Researcher: The target is a YbaY family lipoprotein from an unclassified Variovorax, possibly one domain of it: MNTTTSTDKAPALRVTGSVTFRERIALDPSAEIVVHLLDVSRMDVAAVVLAEQRIRADGRQVPFNFALSVDPARIDPRMRYNVSARILQGDKLLFISDTAYPVLTQGRGTTADLMLVRVAR

The starting binder is this nanobody: EVQLVESGGGLVQAGDSLRLSCTASGRTFSIVSMAWFRQAPGKEREFVSVILPVRGRTDYADSVRGRFSISADSAKNTVYLQMNSLKPEDTAVYYCAVSELVIPLRRFGRGSVDHWGQGTQVTVSS

Structure prediction before any mutation:
């Protein structure tokens, strides 16, 4: 039995995982890891950003754990949802997820472990 | 603010080749992917091809696969569309497009686009 002092308004659905890359490159402390949960169901309308987490590197290096919260009422089992990520330093894009990371629906779970690729110049 | 300028359109005959180019300017550091769309008279703007320059990943509409090739020169913020074996049904205004979100290429469509070019006419006579 779990006794909690939390409010009733806490989101019930969590999407969790990790962001990493294979390059042996240390991130500047000012680098920012941006993780999105996207509704990508309809190609003819803009993708909806359902959740976002921004993680400042602050001298830490990959992997970075993330946890996105979303209201389960916003999730339709017939729709398609993906996690994506990028790593930025100021105006410079350093790393990006270049493959699909589907979650939540279509037989997929609530976790995603993202392997990012270095942006070519 | 991102601005896109297409070039390379024209009138050609069926079976000919044509190469389109599009150069991005402004806040180009935000561009994640570059793409081509086309719009024939009376039709909706349709996806042609997309490139994610990071590893040169590409995708194509089935109607052009094997005939068209997308490529990018990131140093010049330029995307190209090499169009071979052109058919009259390829006649359309071709639009350059960019996206600033990371969207799976197989889910890339006109809704993925954050900025459009003005378009360049391609006419293929039979």

How does it sit, numbering each chain sequentially rather than by an antibody scheme?

Modeller: The structures and binding effects are all computed, and would need experiments to confirm them. In CDR1, F29 rests on target D91 and V32 on target I96. In CDR2, L52 and R57 meet target D98, while V54 and R55 lie around target V117. CDR3 runs from target R86 across S84 and A100 to the target's M43 loop, where binder R110 and G111 form backbone hydrogen bonds.

Researcher: Take that as the template. L52 lies against target D98, G109 grazes target M43, and G111 bonds to that methionine's backbone. How do L52K, G109W and G111K look for binding?

Modeller: Poor; predicted binding deteriorates sharply. No reliable pose emerges, so contacts cannot tell us which substitution is responsible.

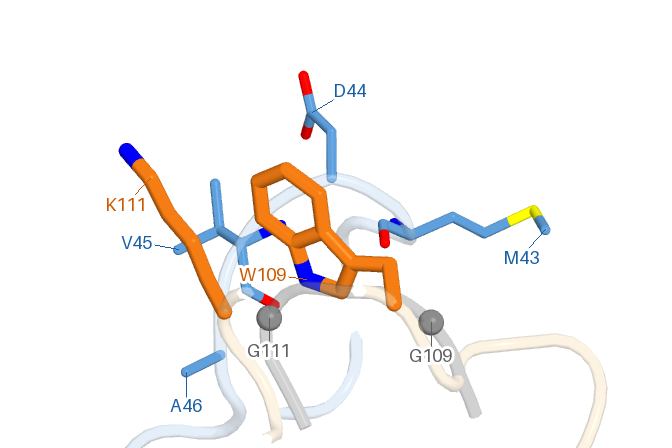
G111K and G109W beside target M43 to A46, with old side chains gray, new ones orange and target residues blue. In every panel, a dashed line is a polar contact in that particular model; some don't hold up in repeat predictions, and the text doesn't count them.

Researcher: E100 makes a backbone hydrogen bond to target R86, and G109 brushes target M43. What consequence do E100Y and G109P have?

Modeller: Modelled binding becomes much weaker, and the binder's placement is uncertain. Proline may restrict CDR3, or tyrosine may crowd it.

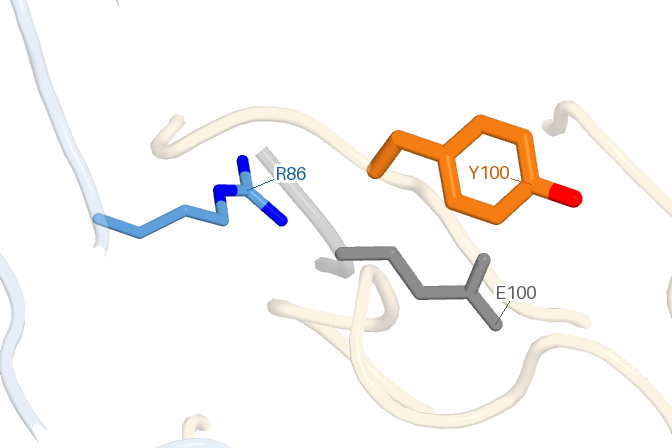
E100Y beside target R86.

Researcher: V54 covers target I96, V117 and V119, and R106 skims target M43. R107 bonds to the target backbone at V40 and S41, leans on M43 and sits near R80. With V54A, R106E and R107Y, is binding tightened or loosened?

Modeller: Tightened, by the look of the prediction, and this becomes the template. A54 keeps target I96 and V119, E106 grazes target M43 and A100, and Y107 lies against target V40, R80 and N82. Binder V102 gains a backbone hydrogen bond to target S84. Removing a positive charge beside target R80 plausibly helps, though the three substitutions share the credit.

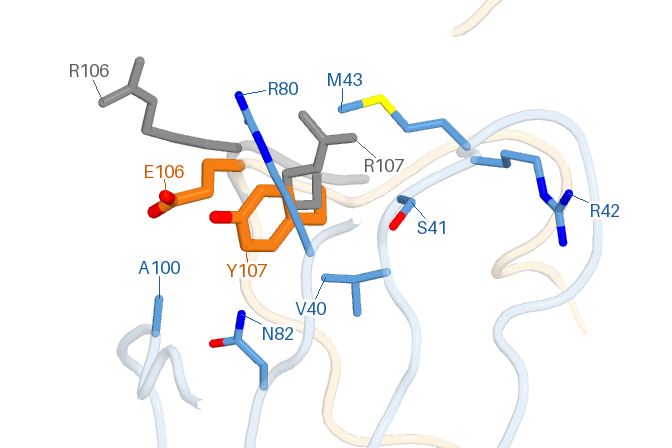
R107Y and R106E with target V40, M43, R80, N82 and A100.

Researcher: L101 rests on target V49. How does L101V look?

Modeller: Poor; computed binding deteriorates greatly, leaving no dependable pose. Valine is shorter and branches nearer the backbone, so it may miss that hydrophobic contact or distort the loop.

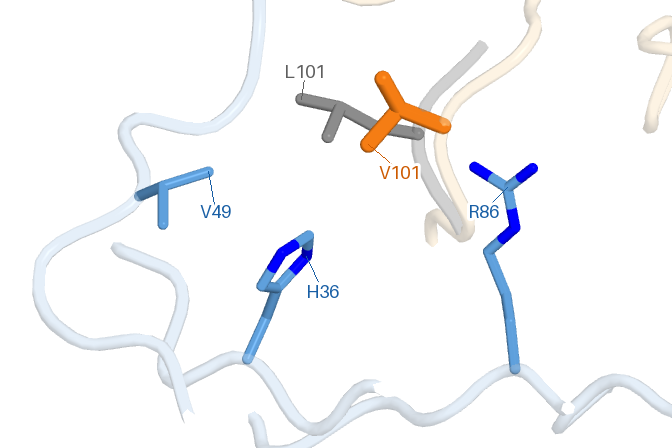
L101V with target H36, V49 and R86.

Researcher: F29 lies against target D91. What consequence does F29W have?

Modeller: Essentially none; predicted binding is about the same, and the template stays. Tryptophan meets the same aspartate, so its larger ring apparently adds little.

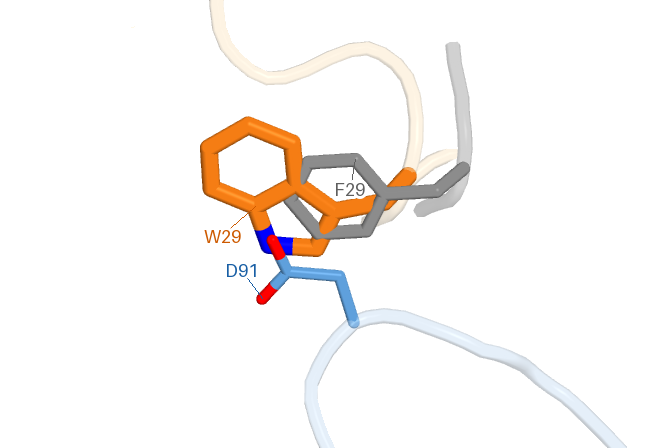
F29W beside target D91.

Researcher: L52 now contacts target I96 and D98, and R110 pairs backbones with target M43. With L52Y and R110H, is binding tightened or loosened?

Modeller: Greatly loosened in the prediction. Without a trustworthy pose, the cause remains unclear.

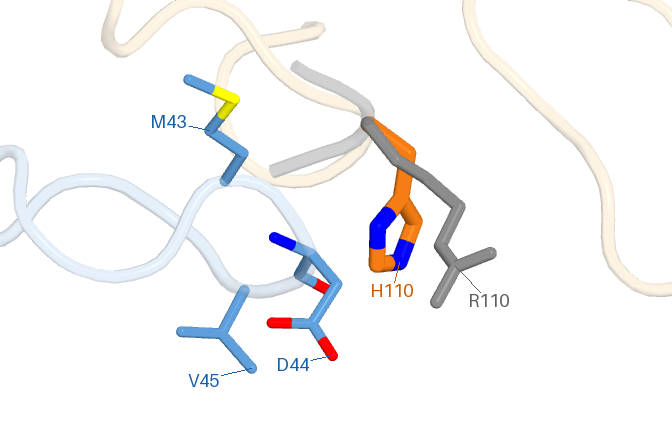
R110H, laid onto the earlier design's pose, with target M43, D44 and V45.

Researcher: S30 grazes target R86, L52 meets target I96 and D98, and G111 bonds to target M43. How do S30N, L52Q and G111L look?

Modeller: Poor; expected binding falls steeply, with no settled pose. Position 52 may dislike a polar group, or position 111 may lack room, but this variant cannot separate them.

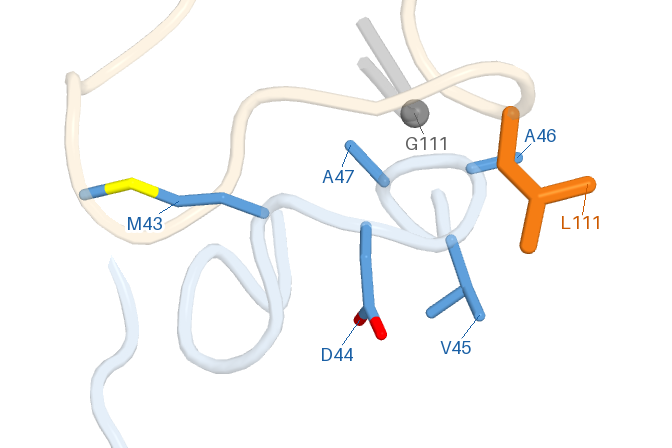
G111L, laid onto the earlier design's pose, with target M43 to A47.

Researcher: Again starting from S30 near target R86 and L52 on target I96 and D98, what consequence do S30Y and L52F have?

Modeller: Predicted binding becomes much weaker, and the new contacts are uncertain. Either ring could be too bulky; keeping position 52 hydrophobic is not enough in this pair.

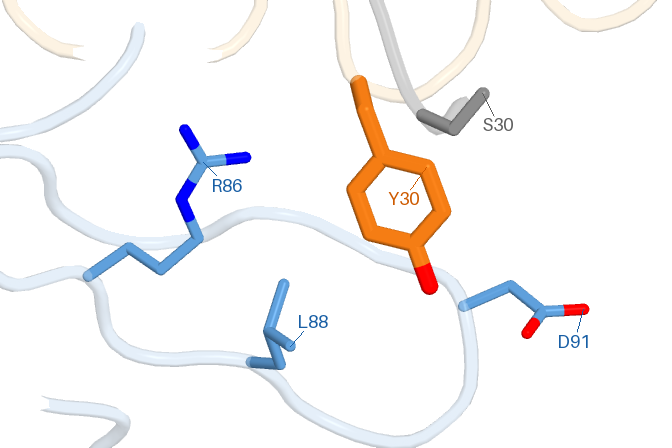
S30Y with target R86, L88 and D91.

Researcher: F29 touches target D91, R57 has a salt bridge and hydrogen bond with target D98, and P104 rests on target A100. Do F29L, R57H and P104N tighten or loosen binding?

Modeller: They loosen it considerably, as modelled. No convincing pose remains. Histidine is shorter and mostly neutral, so it would probably forfeit the salt bridge, while losing proline could slacken CDR3.

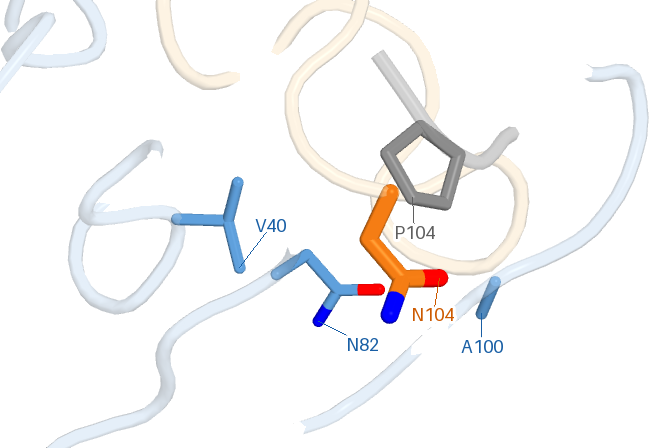
P104N, laid onto the earlier design's pose, with target V40, N82 and A100.

Researcher: Binder D114 has no lasting contact with the target. How does D114T look?

Modeller: Promising: predicted binding improves, and this is the new template. T114 has no steady contact either, but Y107 gains target A100 while L101 loses target V49. The effect is presumably indirect, perhaps through the shape of CDR3.

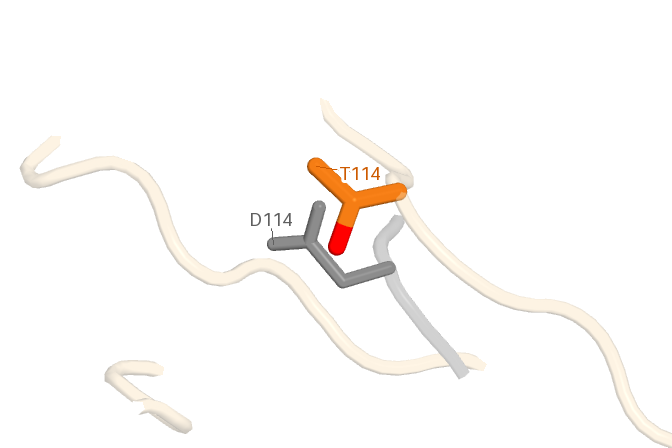
D114T, with no target residue close enough to draw.

Researcher: G111 now pairs its backbone with target M43 and A47. What consequence does G111L have alone?

Modeller: Computed binding becomes far weaker. Leucine touches target V45 and A46, but those backbone bonds disappear. R110 also loses target M43 and D44, and P104 loses target N82. Glycine probably allows a close backbone approach that a bulky side chain prevents.

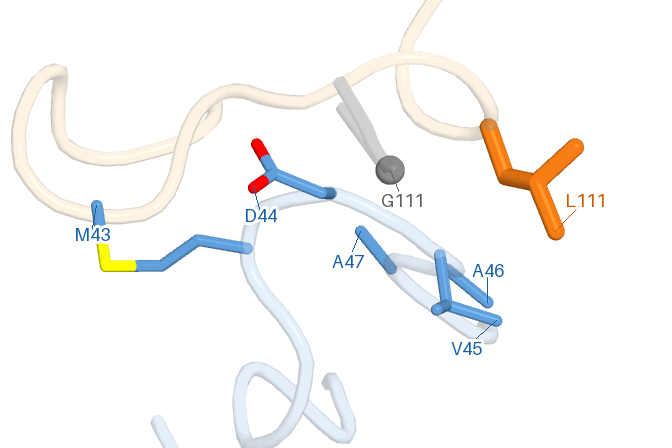
G111L with target M43 to A47.

Researcher: R55 forms a salt bridge with target D98, lies on target V117 and bonds to target R118's backbone. E106 skims target M43 and A100, and G111 holds target M43 and A47. With R55K, E106D and G111K, is binding tightened or loosened?

Modeller: Much loosened, going by the prediction, with no reliable placement. Losing the glycine could suffice, although the other substitutions may contribute.

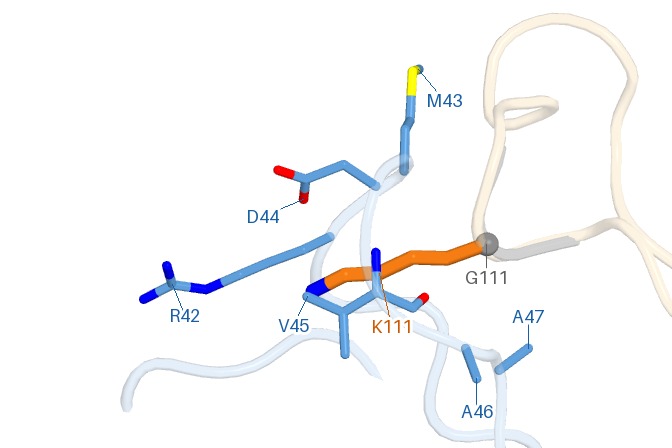
G111K, laid onto the earlier design's pose, with target R42 to A47.

Researcher: P104 nestles against target N82, T99 and A100, while G111 pairs with the target's M43 loop. How do P104S and G111W look?

Modeller: Poor; modelled binding deteriorates severely, and the pose is unresolved. Tryptophan likely obstructs the backbone pairing, and serine lacks proline's rigid ring.

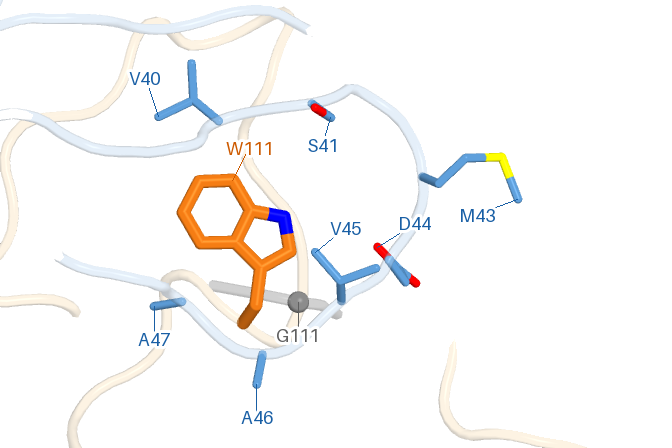
G111W with target V40, S41 and M43 to A47.

Researcher: F29 rests on target D91, I103 brushes target L38 and A47, and E106 brushes target M43 and A100. What consequence do F29W, I103V and E106L have?

Modeller: Predicted binding becomes weaker. W29 keeps target D91, V103 grazes only target L38, and L106 has no stable partner. P104 loses target N82, and Y107 loses target A100. Since F29W was neutral earlier, the CDR3 substitutions are the likelier cause.

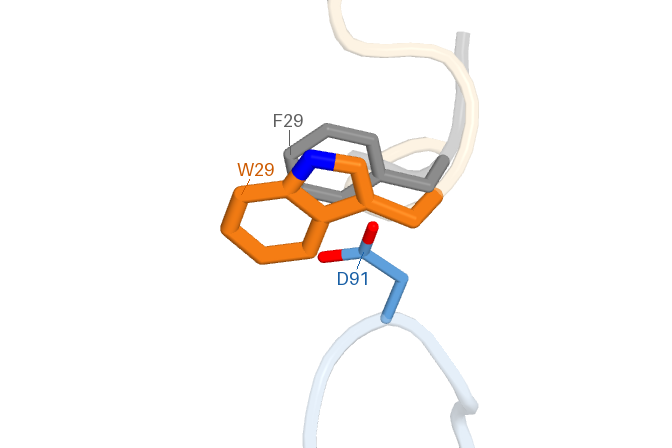
F29W next to target D91.

Researcher: Y107 lies across target V40, R80, N82 and A100, and F108 just reaches target M43. With Y107S and F108V, is binding tightened or loosened?

Modeller: Loosened, as computed. S107 only skims target V40 and M43, and V108 still grazes target M43. I103 gains target V40, while P104 loses target T99. Serine probably cannot replace the ring's broad surface, though its effect is not isolated.

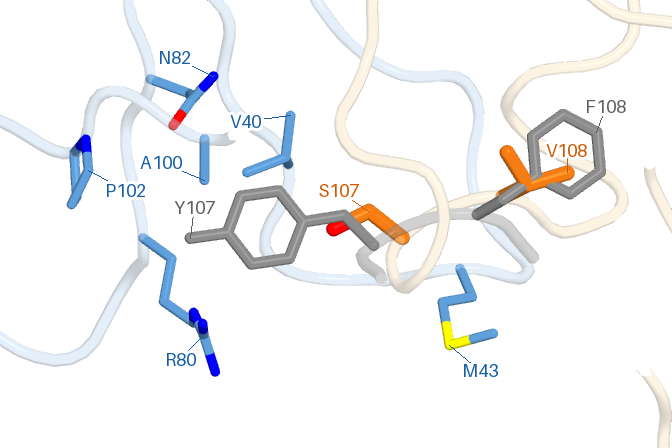
Y107S and F108V with target V40, M43, R80, N82 and A100.

Researcher: S30 lightly touches target R86, while binder S33 and T114 have no steady contacts. How do S30G, S33K and T114D look?

Modeller: Poor; expected binding drops sharply, with no credible pose. T114D undoes an earlier gain, but the CDR1 substitutions may also matter.

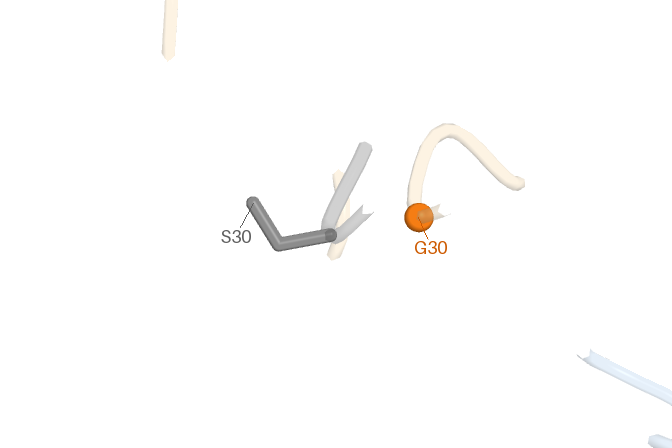
S30G, with no target residue close enough to draw.

Researcher: F29 sits on target D91, and S33 has no regular target partner. What consequence do F29K and S33L have?

Modeller: Predicted binding becomes stronger, and the template takes both. K29 still lies against target D91, and L33 makes no steady contact. Lysine may suit the nearby negative charge, although no salt bridge appears, or leucine may support the binder's loops. The contacts do not settle it.

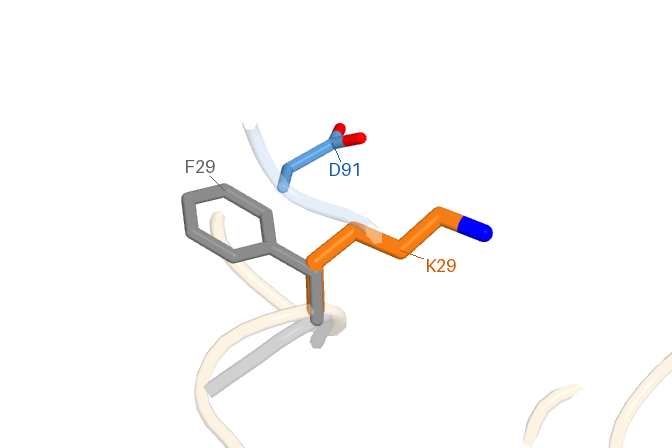
F29K beside target D91.

Researcher: L52 now only brushes target I96 and D98. With L52R, is binding tightened or loosened?

Modeller: Greatly loosened, by the look of the prediction. Arginine lies on target I96 and forms a salt bridge with target D98, while Y107 loses target A100. Binder R55 and R57 already engage that aspartate, so another charge may add little. Since variants with lysine, glutamine, tyrosine and phenylalanine here also fare badly, leucine's compact, nonpolar shape may be what fits.

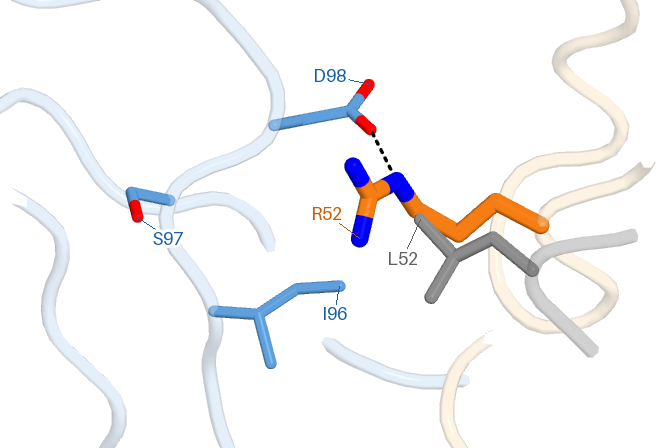
L52R with target I96, S97 and D98.

Researcher: Which design is best overall?

Modeller: The one carrying F29K, S33L, V54A, R106E, R107Y and D114T, which has a confidently modelled interface and is predicted to bind far better than the start: EVQLVESGGGLVQAGDSLRLSCTASGRTKSIVLMAWFRQAPGKEREFVSVILPARGRTDYADSVRGRFSISADSAKNTVYLQMNSLKPEDTAVYYCAVSELVIPLEYFGRGSVTHWGQGTQVTVSS

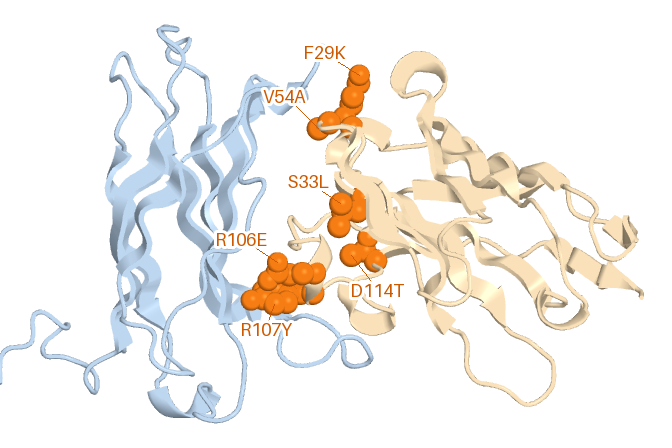
The whole final complex, with the target pale blue, the binder pale orange and side chains that differ from the start as orange spheres.

Researcher: What does this target want from a binder?

Modeller: The predictions favor a closely fitted CDR3. R110 and G111 pair backbones with the target's M43 loop, with glycine preferred at 111. E100 and V102 make backbone hydrogen bonds to target R86 and S84. Proline at 104 fits against target N82, T99 and A100, and an uncharged aromatic at 107 appears to suit target V40 and R80.

In CDR2, they favor keeping arginines at 55 and 57 for target D98, and a small residue at 54 fits beside target V119. Position 29 accepts an aromatic or lysine against target D91, with lysine favored in combination with L33. Leucines at 52 and 101 and threonine at 114 are preferred despite little direct contact in the final design.

The predictions argue against bulk at 111, shortening L101 to valine, removing the rings at 107 and 108 together, and replacing L52, even when the replacement offers a new salt bridge.